Single edits to a nanobody against a 2'-5' RNA ligase family protein

The target is a 2'-5' RNA ligase family protein: MYLVHTHLELPSGEELPQNIRALVRSAIVSRDLVEHVAVHPTPPSHLTLGFYLLTESLDEAEERAVRVCHRLLCDVPQLATARLTGAGVPLMPLAFAPHRVD

The starting nanobody, numbered sequentially, is: QVQLQESGGGLVQAGGSLRLSCAASGYDFSSLSMGWYRQAPGKEREFVAAINRLGNTNYADSVKGRFTISRDNAKNTVYLQMNSLKPEDTAVYYCAAKVLRGDTLSRYWGQGTQVTVSS

Folding the sequences together gives this model.
Amino acid sequence: MYLVHTHLELPSGEELPQNIRALVRSAIVSRDLVEHVAVHPTPPSHLTLGFYLLTESLDEAEERAVRVCHRLLCDVPQLATARLTGAGVPLMPLAFAPHRVD
Amino acid sequence: QVQLQESGGGLVQAGGSLRLSCAASGYDFSSLSMGWYRQAPGKEREFVAAINRLGNTNYADSVKGRFTISRDNAKNTVYLQMNSLKPEDTAVYYCAAKVLRGDTLSRYWGQGTQVTVSS
Repeated sequence: MYLVHTHLELPSGEELPQNIRALVRSAIVSRDLVEHVAVHPTPPSHLTLGFYLLTESLDEAEERAVRVCHRLLCDVPQLATARLTGAGVPLMPLAFAPHRVD
Repeated sequence: QVQLQESGGGLVQAGGSLRLSCAASGYDFSSLSMGWYRQAPGKEREFVAAINRLGNTNYADSVKGRFTISRDNAKNTVYLQMNSLKPEDTAVYYCAAKVLRGDTLSRYWGQGTQVTVSS
């Protein structure tokens, strides 16, 4: 299982809705193949999503995380102006660091 | 290529109404996420309204309660109903579309339609 962080930013002067955690979680569907999503808003305009993904490689996990983010940008109207500014593995591998099965 | 053509702009007195239309072609319209943006002279382009593929909407605070975005998938058209217009609403209004092809997110813009609200 891999943890991939994605970073979203709204334009200057726009703010995340107070219910952004619920909006993101309710927008995740089974076909996204996401085991869990952690939602980390940094108000007013920054949003980090942590995707827990069962893939055979980190490259596949990163591709899926970007694909899911792009779908959220299409399907969550409160994110209509947001931009994906980064995707990758967190620099601090904590208790939720991914385990590989070889 | 997605092509977008706006219409319905014009001159209107404050308190009046206009309905903008944006006809889309070159892609399956039901798969597009649509929006309206505007740009006043000397200002940056700003968000007005968005509507996703399922019809869920979002609005800029400055237009909530006055503007309504809608879509007609049978006519490949998105609308912006603008009520209670103010001189501050004067701008070029742009239709925008987002489409996800595989993993690639693309955005397309129309040419714009002028809305002028006089006192």

All structures and binding changes here are computational predictions, and none is confirmed by measurement.

Problem: With the starting nanobody as the template, what does D103N in CDR3 do?

Solution: Predicted affinity is lower, so the template stays. Asp103 lies against the target's Arg67 and forms a salt bridge with it, while its backbone hydrogen-bonds to the target's His70. The asparagine variant has no reliable modelled pose. Losing the salt bridge may matter in this template, though that does not make an acid essential here.

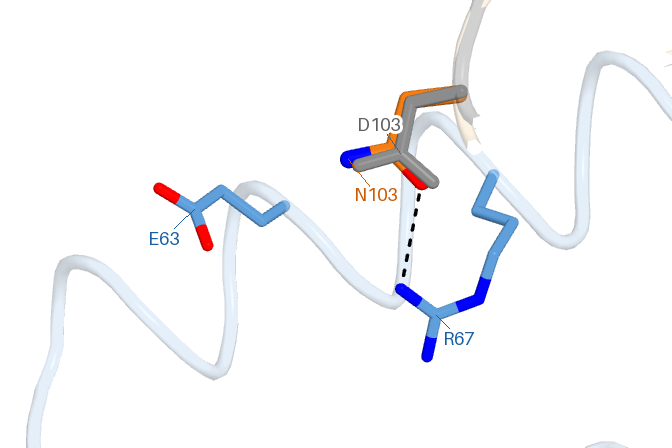
D103N, with the old side chain gray, the new one orange and the target's Glu63 and Arg67 blue. Only one of the repeated predictions is pictured each time, with dashes for its possible hydrogen bonds; only those that persist from model to model count as bonds in the text.

Problem: How does L100S, also in CDR3, compare?

Solution: It is predicted to bind far more tightly and becomes the template. Leu100 touches the target's His70 and Arg71, whereas serine touches only His70. Elsewhere, the binder's Arg107 gains a hydrogen bond to the backbone of the target's Ala80. A smaller side chain may let the loop settle more comfortably against this helix.

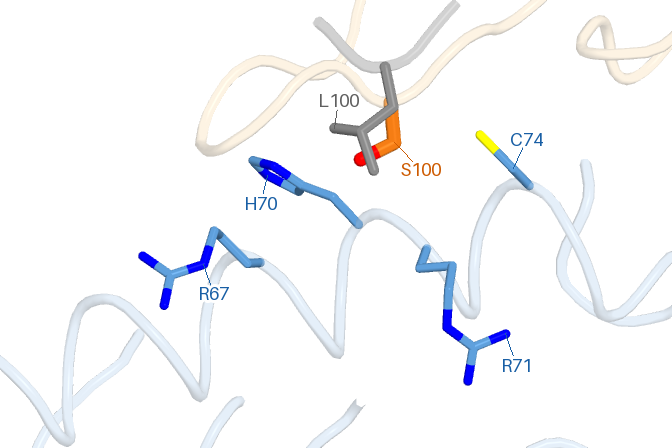
L100S beside the target's Arg67, His70, Arg71 and Cys74.

Problem: What follows from K98L in CDR3?

Solution: It is far inferior by the score and is dropped. Lys98 hydrogen-bonds to the target backbone at Leu73 and Ala80. Leucine's side chain cannot donate such bonds, which may be why the variant cannot be placed with confidence.

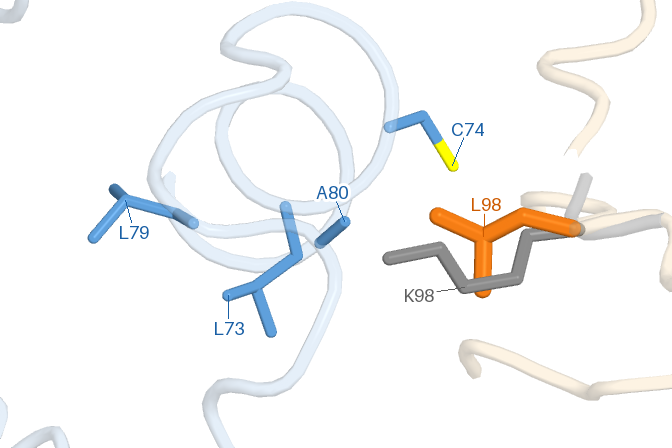
K98L laid onto the template's pose, with the target's Leu73, Cys74, Leu79 and Ala80.

Problem: What happens when G102W adds a large ring to CDR3?

Solution: The variant underperforms in silico, so glycine stays. Like Gly102, tryptophan only grazes the target's Arg67, and the backbone bond from the binder's Asp103 to the target's His70 disappears. The edit seems to disturb the loop without adding useful contact.

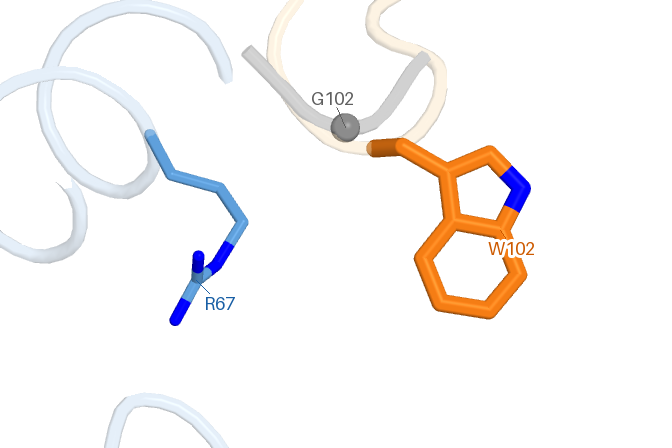
G102W near the target's Arg67.

Problem: How does N58V in CDR2 fare?

Solution: Predicted affinity is much lower, and the edit is set aside. Asn58 rests against Pro77 and Gln78 in a target loop and hydrogen-bonds to the backbone of Pro77. Valine lacks the amide that probably secures this contact, and its pose is uncertain.

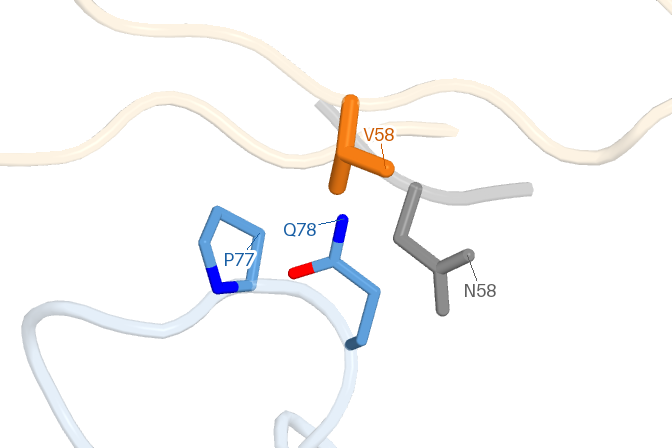
N58V with the target's Pro77 and Gln78.

Problem: What is the effect of R53S in CDR2?

Solution: It is predicted to diminish binding sharply, so arginine remains. Arg53 forms a salt bridge with the target's Asp75, despite lying near the target's positive Arg31 and Arg71. Serine yields no dependable pose, suggesting that the bridge is worth more than relief from repulsion.

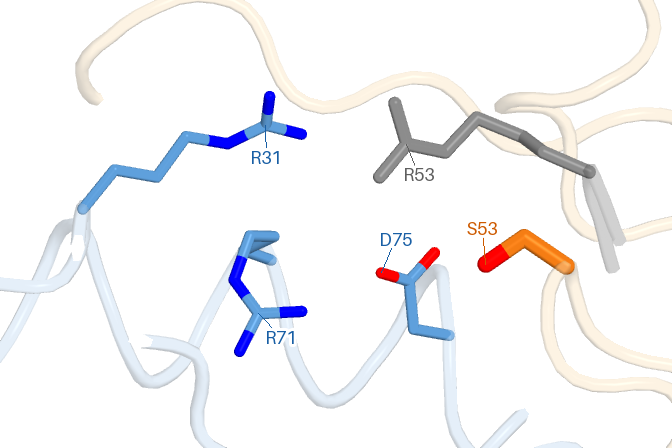
R53S among the target's Arg31, Arg71 and Asp75.

Problem: What does T57F in CDR2 do?

Solution: Predicted affinity is about the same, and the template is kept. Either residue merely brushes the target's Pro77 and Gln78, so the ring adds little. The binder's Asn58 loses its hydrogen bond to Pro77 without evident cost, so that bond alone may not explain the value of Asn58.

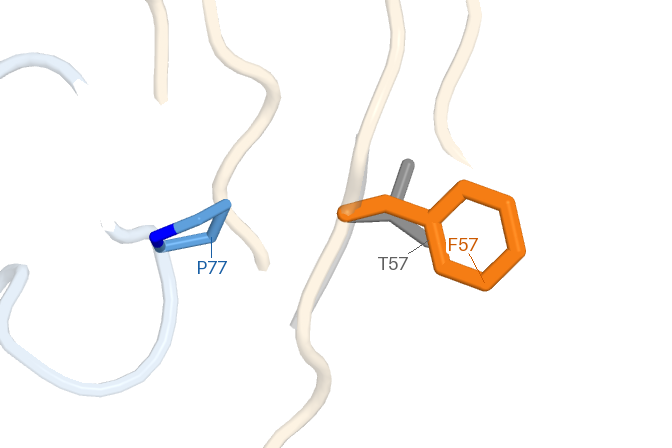
T57F near the target's Pro77.

Problem: How does K98V in CDR3 compare?

Solution: It is predicted to bind far more weakly and is discarded. Short, nonpolar valine cannot reproduce lysine's bonds to the target's Leu73 and Ala80, and no trustworthy pose emerges.

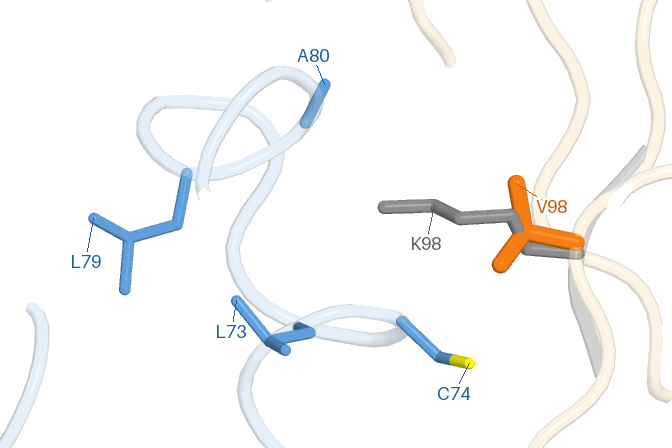
K98V overlaid on the template's pose, with the target's Leu73, Cys74, Leu79 and Ala80.

Problem: What happens when L105I moves a side-chain branch in CDR3?

Solution: This step is inferior by the score, so leucine stays. Isoleucine keeps the contacts with the target's His70 and Leu73 and adds Cys74. However, the backbone bond to His70 shifts from the binder's Asp103 to Gly102, and the binder's Arg107 loses its bond to the target's Ala80. Branching nearer the backbone may rearrange the loop enough to outweigh the extra packing.

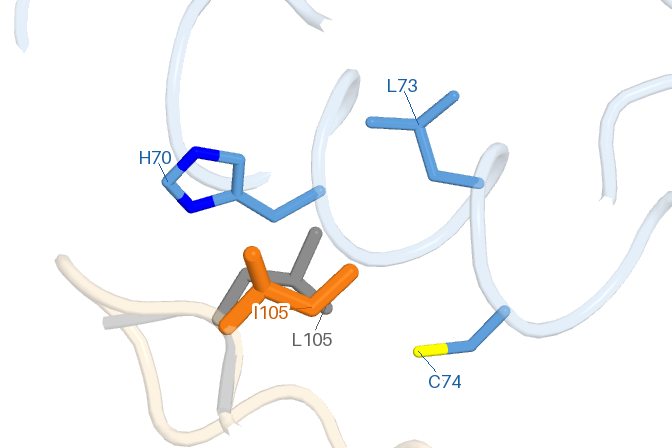
L105I against the target's His70, Leu73 and Cys74.

Problem: What does reversing a CDR3 charge with K98E do?

Solution: Predicted affinity is far lower, and the template stands. Lysine's amine suits the backbone carbonyls of the target's Leu73 and Ala80. Glutamate offers them no donor and probably repels them, and the modelled complex is unreliable.

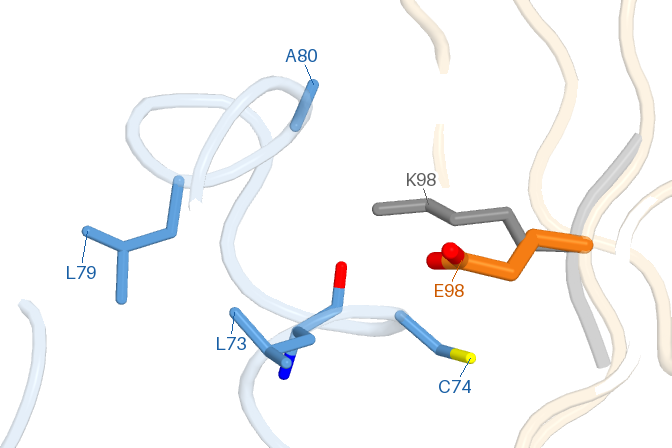
K98E laid onto the template's pose, near the target's Leu73, Cys74, Leu79 and Ala80.

Problem: How does S100W in CDR3 fare?

Solution: It underperforms heavily in silico and is not kept. Ser100 fits against the target's His70, while tryptophan leaves the pose unresolved. With serine ahead of both leucine and tryptophan, space beside this helix appears limited.

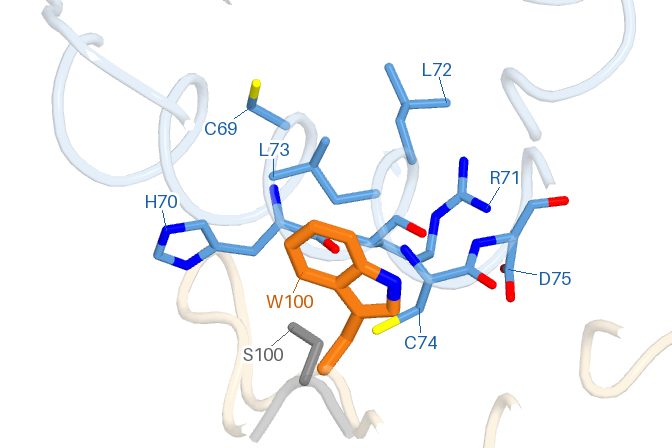
S100W overlaid on the template's pose, alongside target residues Cys69 through Asp75.

Problem: What follows from K98W in CDR3?

Solution: It is predicted to diminish binding greatly, so lysine stays. No convincing pose is found. A rigid indole presumably cannot reach the backbone of the target's Leu73 and Ala80 as a slender, flexible lysine does.

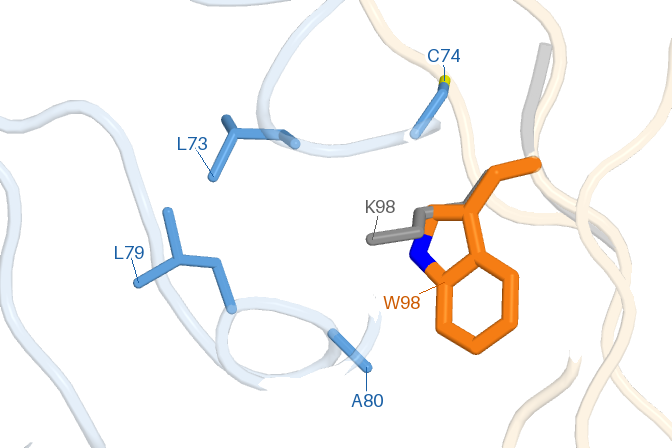
K98W placed on the template's pose, with the target's Leu73, Cys74, Leu79 and Ala80.

Problem: What is the effect of N58D in CDR2?

Solution: The variant is predicted to bind much more weakly and is dropped. Aspartate is about the size of asparagine, yet gives no secure pose. Together with valine, this suggests that the site by the target's Pro77 and Gln78 prefers a neutral, polar amide.

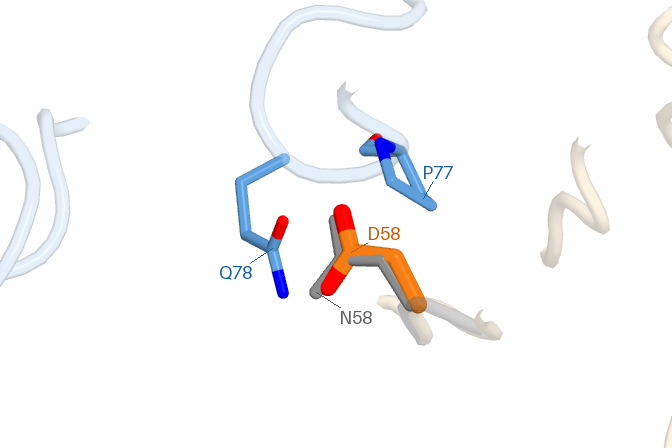
N58D laid onto the template's pose, beside the target's Pro77 and Gln78.

Problem: What does D103T in CDR3 do?

Solution: It is far superior by the score and joins L100S in the template. Before this step, Asp103 has already lost its salt bridge to the target's Arg67, retaining only the backbone bond to His70. Threonine preserves that bond and adds packing against the target's Glu63 and Val66. Its methyl-bearing branch, which asparagine also lacks, may suit this patch, although asparagine was tried on a different template.

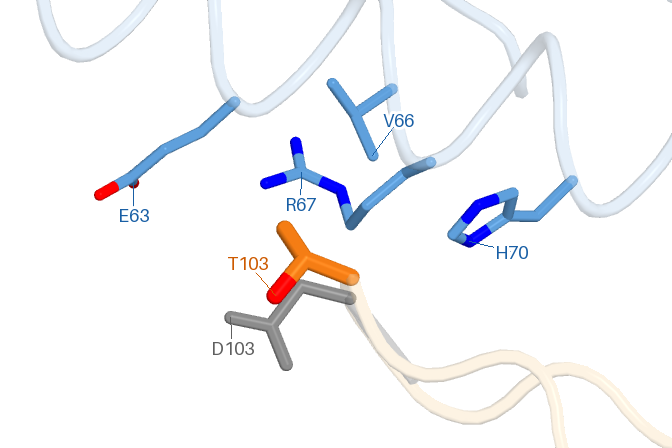
D103T with the target's Glu63, Val66, Arg67 and His70.

Problem: How does S33I in CDR1 compare?

Solution: Predicted affinity is much lower, so serine remains. Ser33 nestles against the target's Cys74 and hydrogen-bonds to its backbone. Isoleucine removes the hydroxyl and probably crowds the site, and the variant has no well-defined pose.

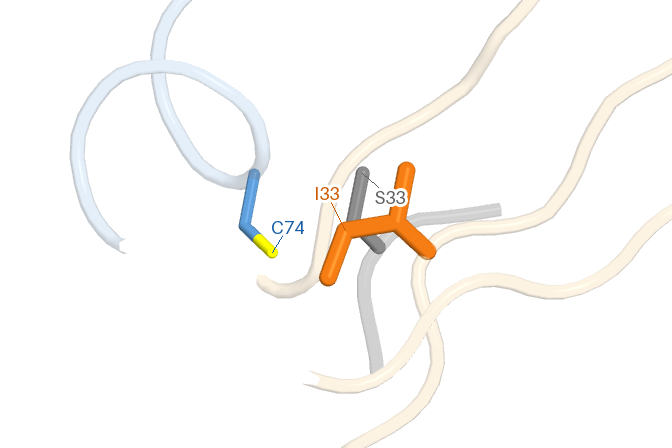
S33I beside the target's Cys74.

Problem: What happens with R53W in CDR2?

Solution: It is far inferior by the score and is set aside. Tryptophan cannot form arginine's salt bridge to the target's Asp75, and its placement is doubtful. Since neither a small nor a large neutral residue substitutes, the charge probably matters.

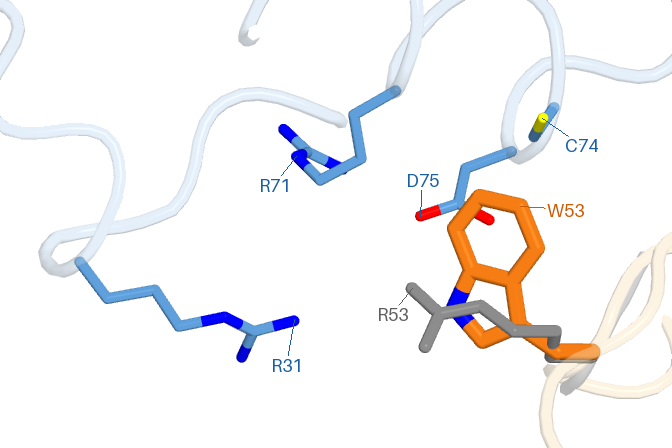
R53W overlaid on the template's pose, with the target's Arg31, Arg71, Cys74 and Asp75.

Problem: How does T103K in CDR3 fare?

Solution: Predicted affinity is essentially unchanged, and threonine stays. Lysine keeps the backbone bond to the target's His70 and the contact with Glu63. It gains a salt bridge with Glu63 but gives up the target's Val66, changes that may roughly cancel.

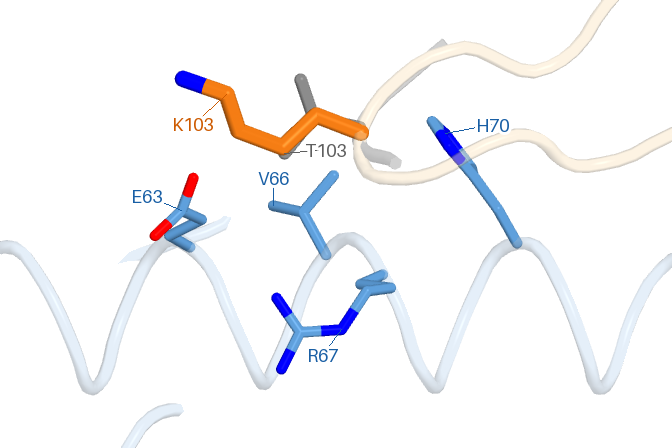
T103K with the target's Glu63, Val66, Arg67 and His70.

The best design carries L100S and D103T, has a confidently modelled interface, and is predicted to bind far more tightly than the start: QVQLQESGGGLVQAGGSLRLSCAASGYDFSSLSMGWYRQAPGKEREFVAAINRLGNTNYADSVKGRFTISRDNAKNTVYLQMNSLKPEDTAVYYCAAKVSRGTTLSRYWGQGTQVTVSS

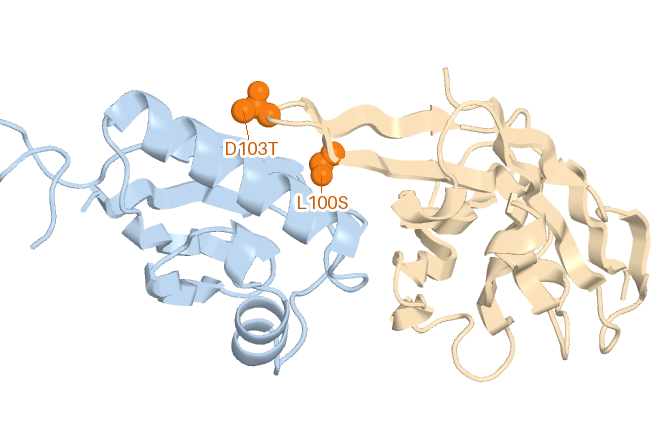
The final complex, with the target pale blue, the binder pale orange and the side chains changed by L100S and D103T as orange spheres.

Against this target, the predictions favor polar side chains that reach exposed backbone: the binder's Ser33 to the target's Cys74, Asn58 to Pro77, and Lys98 to Leu73 and Ala80. They also favor the binder's positive Arg53 opposite the target's Asp75. The binder's Asn52 bonds to the backbone of Asp75, and its framework Phe47 covers the target's Ala80 and Thr81, though neither is varied.

Along the target helix around His70, the predictions favor a small serine at binder position 100, glycine at 102, leucine at 105, and threonine or lysine at 103 to reach the target's Glu63. Binder position 57 tolerates a ring without benefit. The changes to avoid are bulk at 33, 100 or 102, isoleucine at 105, and the loss of Arg53, Asn58 or Lys98.